The target is the bacterial sulfurtransferase complex subunit TusB.

Target sequence: MLHIVNKSATERSSLESCLRMATKGSAVLLIEDAVYAATNGNAAAAKIQAAAADLKIYALGPDLAARGMAGRVLDGVNVVDYGGFVDLVAEHSNCQSWL

Starting binder sequence: SNYTVAEMFKITDTLLEFLPPAAARTLSRILDAAKERFAAIKGDTKAIRRRKVSVLSKIFNRFVTDHGVDPEEVIERAKRN

Modelled complex:
């Protein structure tokens, strides 16, 4: 299962709900404002780090770079480019959007 | 979907017209990356074509859902383009 989250934790509870509901071994891809959660110093960072023990956490590199965060990514988060986005969609039979 | 790969690209390109500028730029980049990935796949079997359509359909469905776009309106406009 690929879970895609695009809203920041400050705007929506969808990231927290996704991390709680996702089964072990699922992939979580953070895009748009959700990428802030994958950075050092963010309020959601501890939840992301804890979730990385059971989930594959990805963040879209172009969205990190657009927000000036490319150098601040948490250990345990996998940064992907647009090709990596396509690869994740292709590799997972089911995709869930979290709005 | 019973669309060909070329038809799915046309429909998804048409979706760009329905999106805010930032989302349209993101989708455009994703579609460029999909073209590169698809070109690297050796062969052109029915199974390969179905896989490519499936990937494009998932991308299309995500963006229409995220932005509240009516997929039938996009498809109808694509037919006229």
């Amino acid at each position: 299962m690929l879970h895609i989250v695009n809203k920041s934790a400050t705007e929506r509870s969808s990231l927290e709900s996704c991390l709680r509901m996702a089964t072990k071994g699922s992939a979580v891809l953070l895009i748009e404002d959700a990428v802030y959660a994958a950075t050092n110093g963010n309020a959601a960072a501890a939840k992301i780090q804890a979730a990385a023990a059971d989930l594959k956490i990805y963040a879209l590199g172009p969205d990190l770079a657009a927000r000036g965060m490319a150098g601040r990514v948490l250990d345990g988060v996998n940064v992907v480019d647009y090709g990596g986005f396509v690869d994740l969609v292709a590799e997972h039979s089911n995709c869930q959007s979290w709005l | 979907s019973n669309y060909t790969v070329a038809e799915m690209f046309k429909i998804t390109d048409t979706l760009l017209e329905f999106l805010p500028p930032a989302a349209a730029r993101t989708l455009s980049r994703i579609l460029d990356a999909a073209k590169e990935r698809f070109a690297a796949i050796k062969g052109d079997t029915k199974a390969i074509r179905r896989r490519k359509v499936s990937v494009l359909s998932k991308i299309f469905n995500r963006f229409v859902t995220d932005h509240g776009v009516d997929p039938e309106e996009v498809i109808e406009r694509a037919k006229r383009n």

All structures and binding changes here are computed predictions for each variant, not measurements.

## Design 1: position 51

Problem: Does predicted binding rise after mutating the binder's arginine 51 to glutamate?

Solution: No, it stays about flat. Arg51, in helix 3, hydrogen-bonds to the backbone of the target's Ala90, which Glu51 only grazes. Neither that bond nor the positive charge seems essential. The starting binder remains the current lead, meaning the best design so far.

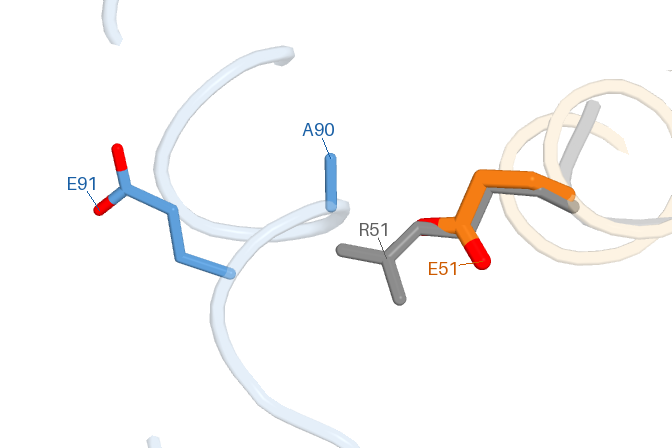
Arginine 51 to glutamate near the target's Ala90 and Glu91, with the old side chain gray, the new one orange and target residues blue. Only one of the repeated predictions is pictured each time, with dashes for its possible hydrogen bonds; the description keeps to bonds found in a majority of the models.

## Design 2: position 51

Problem: Is the binder predicted to bind better or worse with arginine 51 to valine?

Solution: Much worse. Val51 loses the bond to the target's Ala90 and makes no lasting contact. Glutamate also gives up that bond, so the cause may instead be valine's short, branched, nonpolar side chain, which is less suited to a helix.

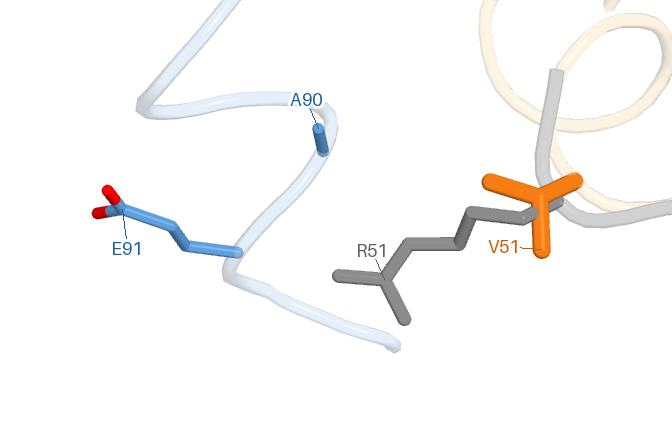
Arginine 51 to valine, with the target's Ala90 and Glu91.

## Design 3: position 55

Problem: Before I order the valine 55 to leucine variant, how does its predicted binding compare with the current lead's?

Solution: It is about the same. Val55, in helix 3, rests on the target's Ala90, and the longer leucine also reaches Val86 and Val89. However, the binder's Ile30 loses the target's Tyr82, and Arg51 loses its backbone bond, perhaps cancelling the gain.

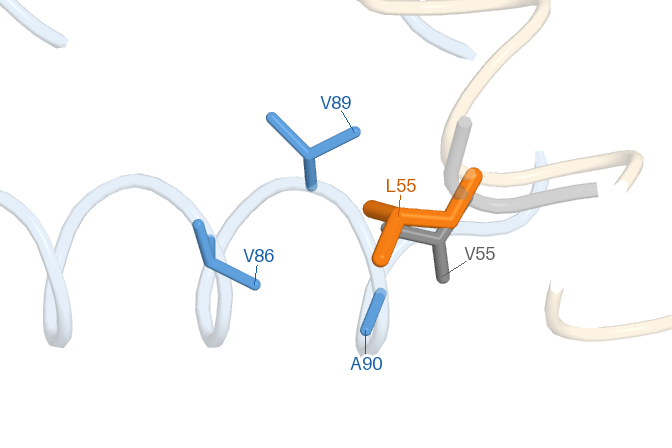
Valine 55 to leucine, with the target's Val86, Val89 and Ala90.

## Design 4: position 33

Problem: If I drop alanine 33 to isoleucine from the panel, do I miss a better predicted binder?

Solution: No, predicted binding declines sharply. Ala33, in helix 2, sits against the target's Tyr82, and isoleucine adds Gly83 and Val86. But the binder's Ala34 and Arg37 both lose Val86, and Arg37 loses its hydrogen bond to the Gly83 backbone. The branched side chain probably crowds its neighbours off the target.

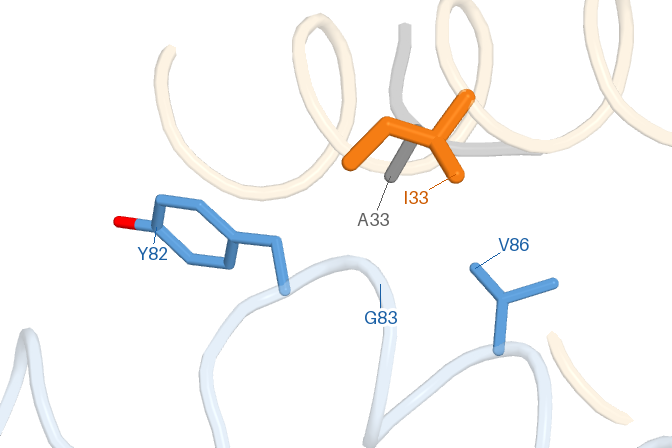
Alanine 33 to isoleucine, with the target's Tyr82, Gly83 and Val86.

## Design 5: position 30

Problem: Does isoleucine 30 to phenylalanine make the modelled association less stable?

Solution: Yes, much less stable. Ile30, in helix 2, lies against the target's Tyr82 and Phe85. Phenylalanine keeps both and adds Leu60, but the binder's Ala34 leaves Val86, and its Arg62 loses a hydrogen bond to the target's Ile4 backbone. The ring may be too large to let both binder helices settle.

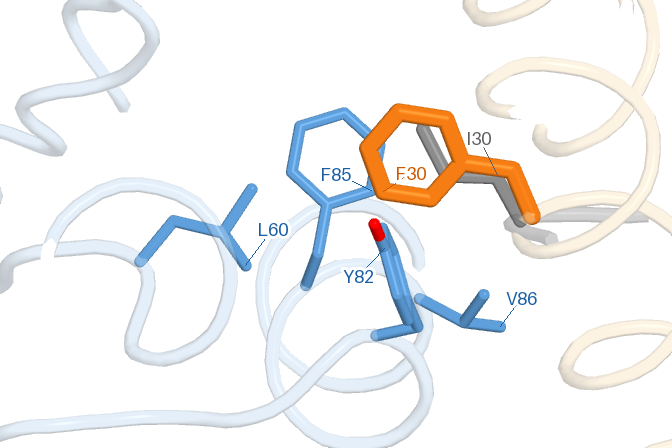
Isoleucine 30 to phenylalanine, with the target's Leu60, Tyr82, Phe85 and Val86.

## Design 6: position 65

Problem: Does threonine 65 to isoleucine raise predicted binding?

Solution: No, it stays level. Thr65, in helix 3, just brushes Leu99, the target's last residue, while isoleucine packs against it. A hydrophobic contact with a possibly mobile chain end may be worth little.

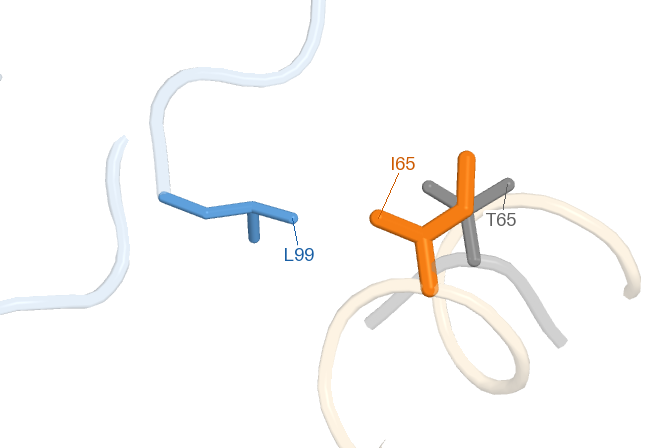
Threonine 65 to isoleucine, with the target's Leu99.

## Design 7: position 33

Problem: Does alanine 33 to tyrosine leave predicted binding better or worse than the current lead's?

Solution: Far worse. The binder adopts a different pose, in which position 33 leaves the target's Tyr82, lies against Gly83, Val86 and Asp87, and hydrogen-bonds to Asp87. As with isoleucine, rigid bulk seems not to fit the original arrangement.

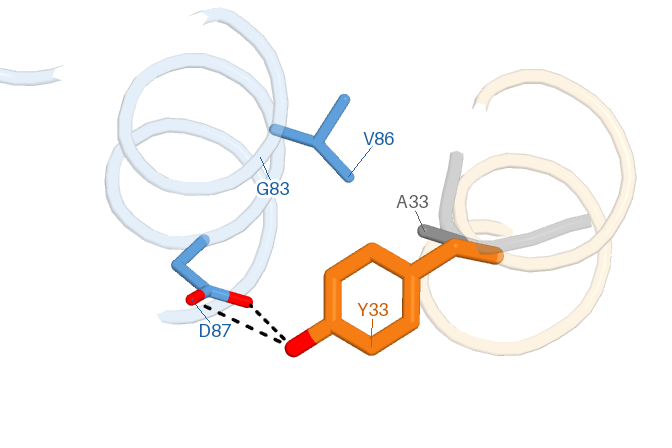
Alanine 33 to tyrosine, with the old binder laid onto the new pose and the target's Gly83, Val86 and Asp87 drawn.

## Design 8: position 55

Problem: If I order valine 55 to tyrosine, should I expect stronger or weaker binding?

Solution: Weaker, as predicted binding drops steeply. Valine sits on the target's Ala90, but with tyrosine the binder cannot be placed reliably, so there are no new contacts to interpret. A site that accepts leucine plausibly lacks room for an aromatic ring.

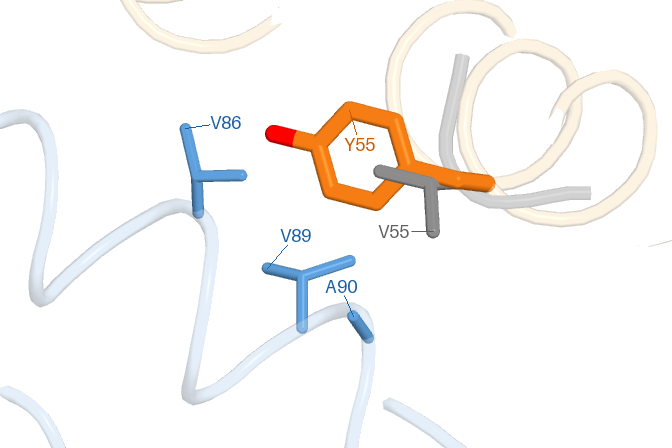
Valine 55 to tyrosine, with the target's Val86, Val89 and Ala90.

## Design 9: position 59

Problem: Would leaving out isoleucine 59 to alanine mean missing a better predicted binder?

Solution: No, predicted binding falls a long way. Ile59, in helix 3, only skims the target's Phe85, and alanine holds no contact at all. The binder's Ile30 also loses the target's Tyr82, suggesting that Ile59 supports the surrounding hydrophobic packing despite touching so little itself.

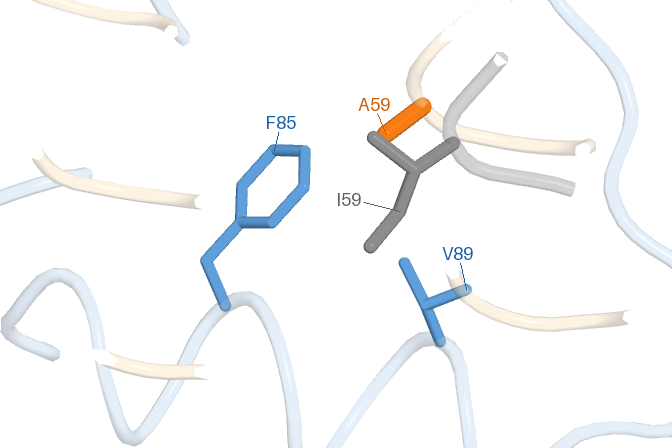
Isoleucine 59 to alanine, with the target's Phe85 and Val89.

## Design 10: position 34

Problem: Is the complex predicted to be less stable with alanine 34 to serine?

Solution: No, predicted stability is about the same. Both side chains sit against the target's Val86 from helix 2. Serine is nearly alanine's size, and its hydroxyl appears to be tolerated.

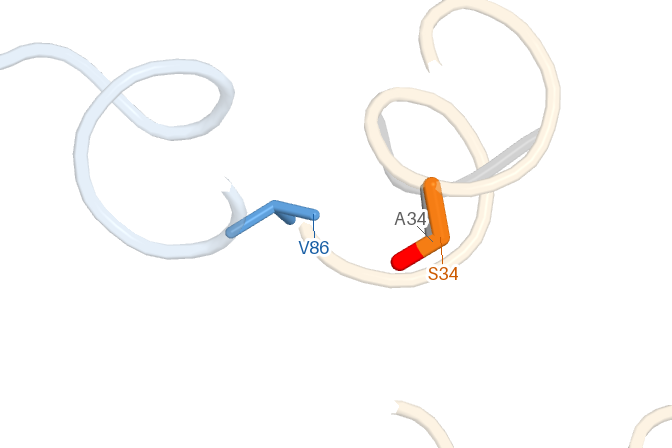
Alanine 34 to serine, with the target's Val86.

## Design 11: position 37

Problem: Does predicted binding rise after arginine 37 to proline?

Solution: No, it falls heavily. From helix 2, Arg37 packs against the target's Gly83, Val86 and Asp87, hydrogen-bonds to the Gly83 backbone and forms a salt bridge with Asp87. With proline, no dependable binding pose emerges. Proline cannot supply those polar contacts and tends to disrupt helices, so either effect could be responsible.

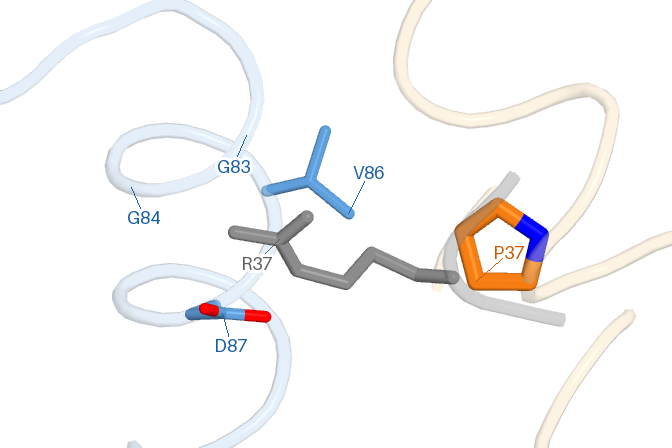
Arginine 37 to proline, with the target's Gly83, Gly84, Val86 and Asp87.

## Design 12: position 66

Problem: Is the binder predicted to bind better or worse with aspartate 66 to leucine?

Solution: Much better. Asp66, in helix 3, hardly reaches the target's Asn6 and Leu99. Leu66 packs against Asn6 and Ser97, and its backbone hydrogen-bonds to Asn6. Three more contacts form: the binder's Ile59, Arg62 and Phe63 meet the target's Val89, Cys95 and Phe85, respectively. Meanwhile, the binder's Arg37 stops packing on Asp87, though their salt bridge survives, and Arg62 loses its bond to Ile4.

Replacing a charge that is costly to bury probably lets helix 3 settle more closely. This design becomes the current lead, and later designs carry Leu66.

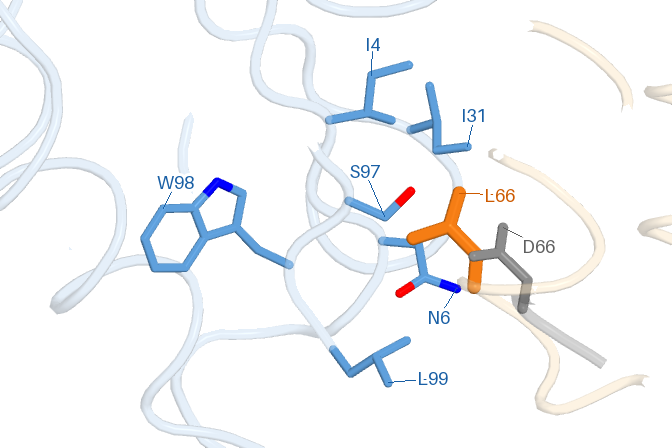
Aspartate 66 to leucine, with the target's Ile4, Asn6, Ile31, Ser97, Trp98 and Leu99.

## Design 13: position 33

Problem: I am considering ordering alanine 33 to lysine. Is it predicted to bind better or worse than the current lead?

Solution: Neither, it is about the same. Lysine keeps alanine's contact with the target's Tyr82 and adds Gly83. Its flexible chain may bend out of the way where isoleucine and tyrosine cannot, although those two were tried without Leu66.

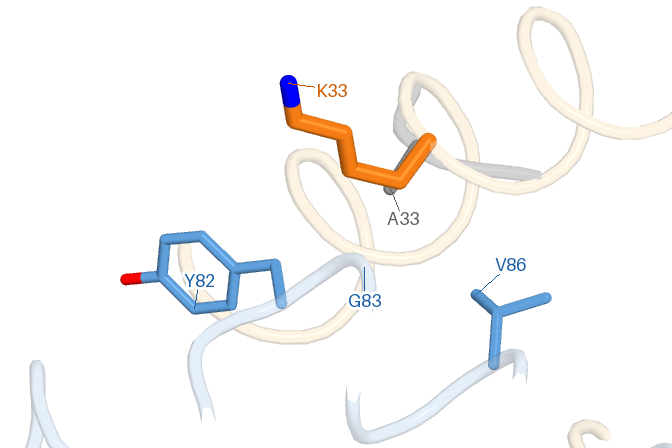
Alanine 33 to lysine, with the target's Tyr82, Gly83 and Val86.

## Design 14: position 37

Problem: If I skip arginine 37 to lysine, do I pass over a better predicted binder?

Solution: No, predicted binding is similar. Lysine loses the hydrogen bond to the target's Gly83, but keeps the Asp87 salt bridge and packs on Gly83, Val86 and Asp87. Elsewhere, the binder's Arg62 gains a backbone hydrogen bond to the target's Ser97, and Leu66 reaches Ile4. Either long, positive side chain seems to serve, and the lead keeps arginine.

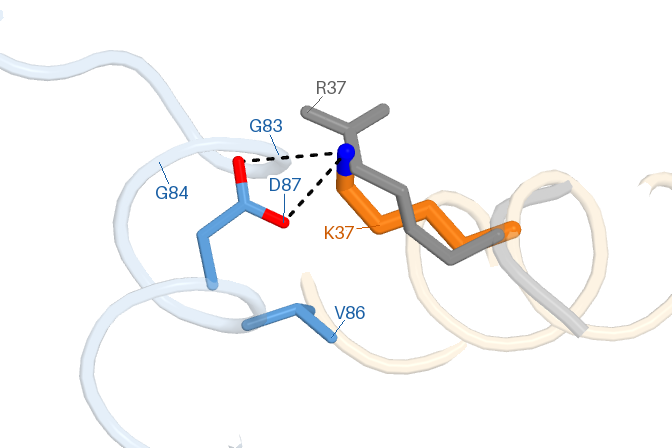
Arginine 37 to lysine, with the target's Gly83, Gly84, Val86 and Asp87.

## Design 15: position 55

Problem: Does valine 55 to tryptophan destabilize the modelled association?

Solution: Yes, greatly. Tryptophan still touches the target's Ala90, but the binder's Arg37 loses Val86 and its Ile59 loses Val89. Together with the tyrosine result, this suggests that a large ring props the binder away from this target helix.

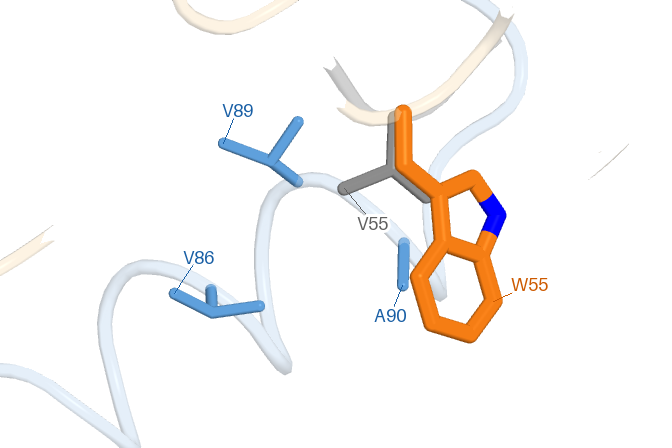
Valine 55 to tryptophan, with the target's Val86, Val89 and Ala90.

## Design 16: position 34

Problem: Does alanine 34 to leucine increase predicted binding?

Solution: No, it stays roughly flat. Leucine, like alanine and serine, packs only against the target's Val86. The position appears to have room to spare, but the extra bulk finds no new partner.

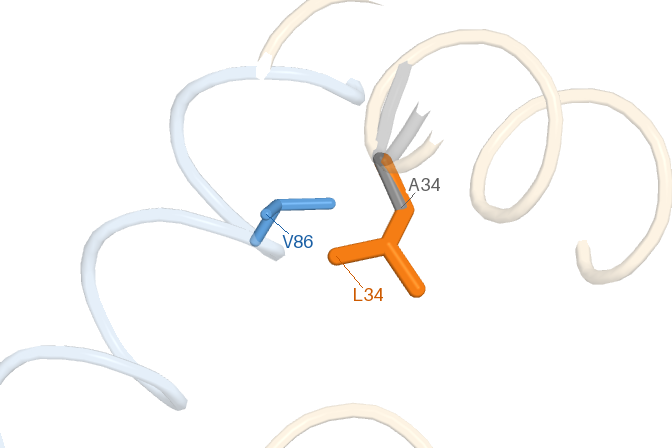
Alanine 34 to leucine, with the target's Val86.

## Design 17: position 62

Problem: Does arginine 62 to isoleucine leave predicted binding better or worse than the current lead's?

Solution: Better. Arg62, in helix 3, packs against the target's Ile4 and Cys95, and hydrogen-bonds to Ser97 and the Cys95 backbone. Isoleucine gives up both bonds, keeps the packing and adds Phe85, while the binder's Lys58 gains Cys95. This largely nonpolar patch probably suits a compact hydrophobic side chain better than a charged one. The design becomes the current lead.

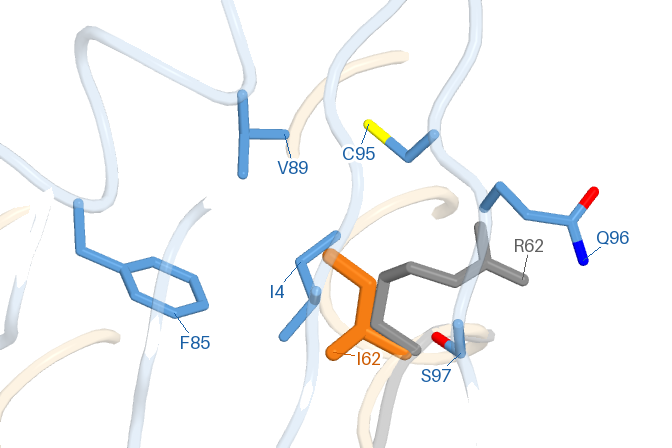
Arginine 62 to isoleucine, with the target's Ile4, Phe85, Val89, Cys95, Gln96 and Ser97.

## What the target wants

The best design combines aspartate 66 to leucine with arginine 62 to isoleucine. It has a confidently modelled interface and is predicted to bind far better than the starting binder.

Final binder sequence: SNYTVAEMFKITDTLLEFLPPAAARTLSRILDAAKERFAAIKGDTKAIRRRKVSVLSKIFNIFVTLHGVDPEEVIERAKRN

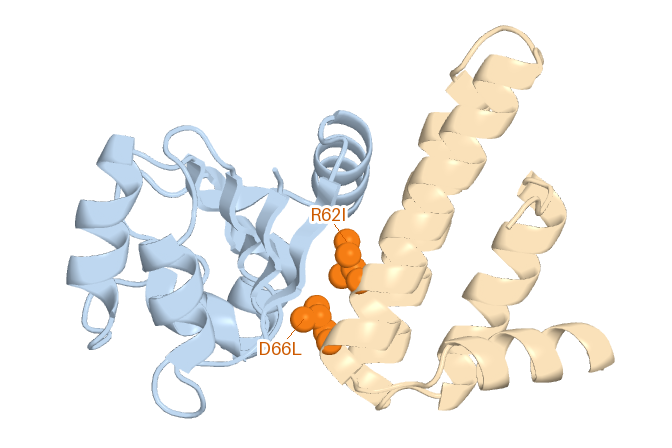
The whole final complex, with the target pale blue, the binder pale orange and the side chains that differ from the start as orange spheres.

Along binder helix 3, the predictions favor medium-sized aliphatic side chains: Val55 on the target's Ala90, Ile59 on Val89, Ile62 on Ile4, Phe85 and Cys95, and Leu66 on Asn6 and Ser97. Polar contacts flank them, with the binder's Lys58 bonding to the backbone of the target's Val89 and His92, and its His67 to Glu32, though neither position was varied.

Along binder helix 2, Arg29, Ile30 and Ala33 cover the target's Tyr82. The predictions favor isoleucine over phenylalanine at 30, a small or flexible residue at 33, and arginine or lysine at 37 to pair with the target's Asp87. Binder positions 34 and 65 tolerate the mutations tried.

The predictions argue against aromatic rings at binder positions 30, 33 and 55, isoleucine at 33, proline at 37, valine at 51, alanine at 59, and the original charges at 62 and 66. Extra bulk that pulls neighbouring residues off the target tends to cost more than it adds.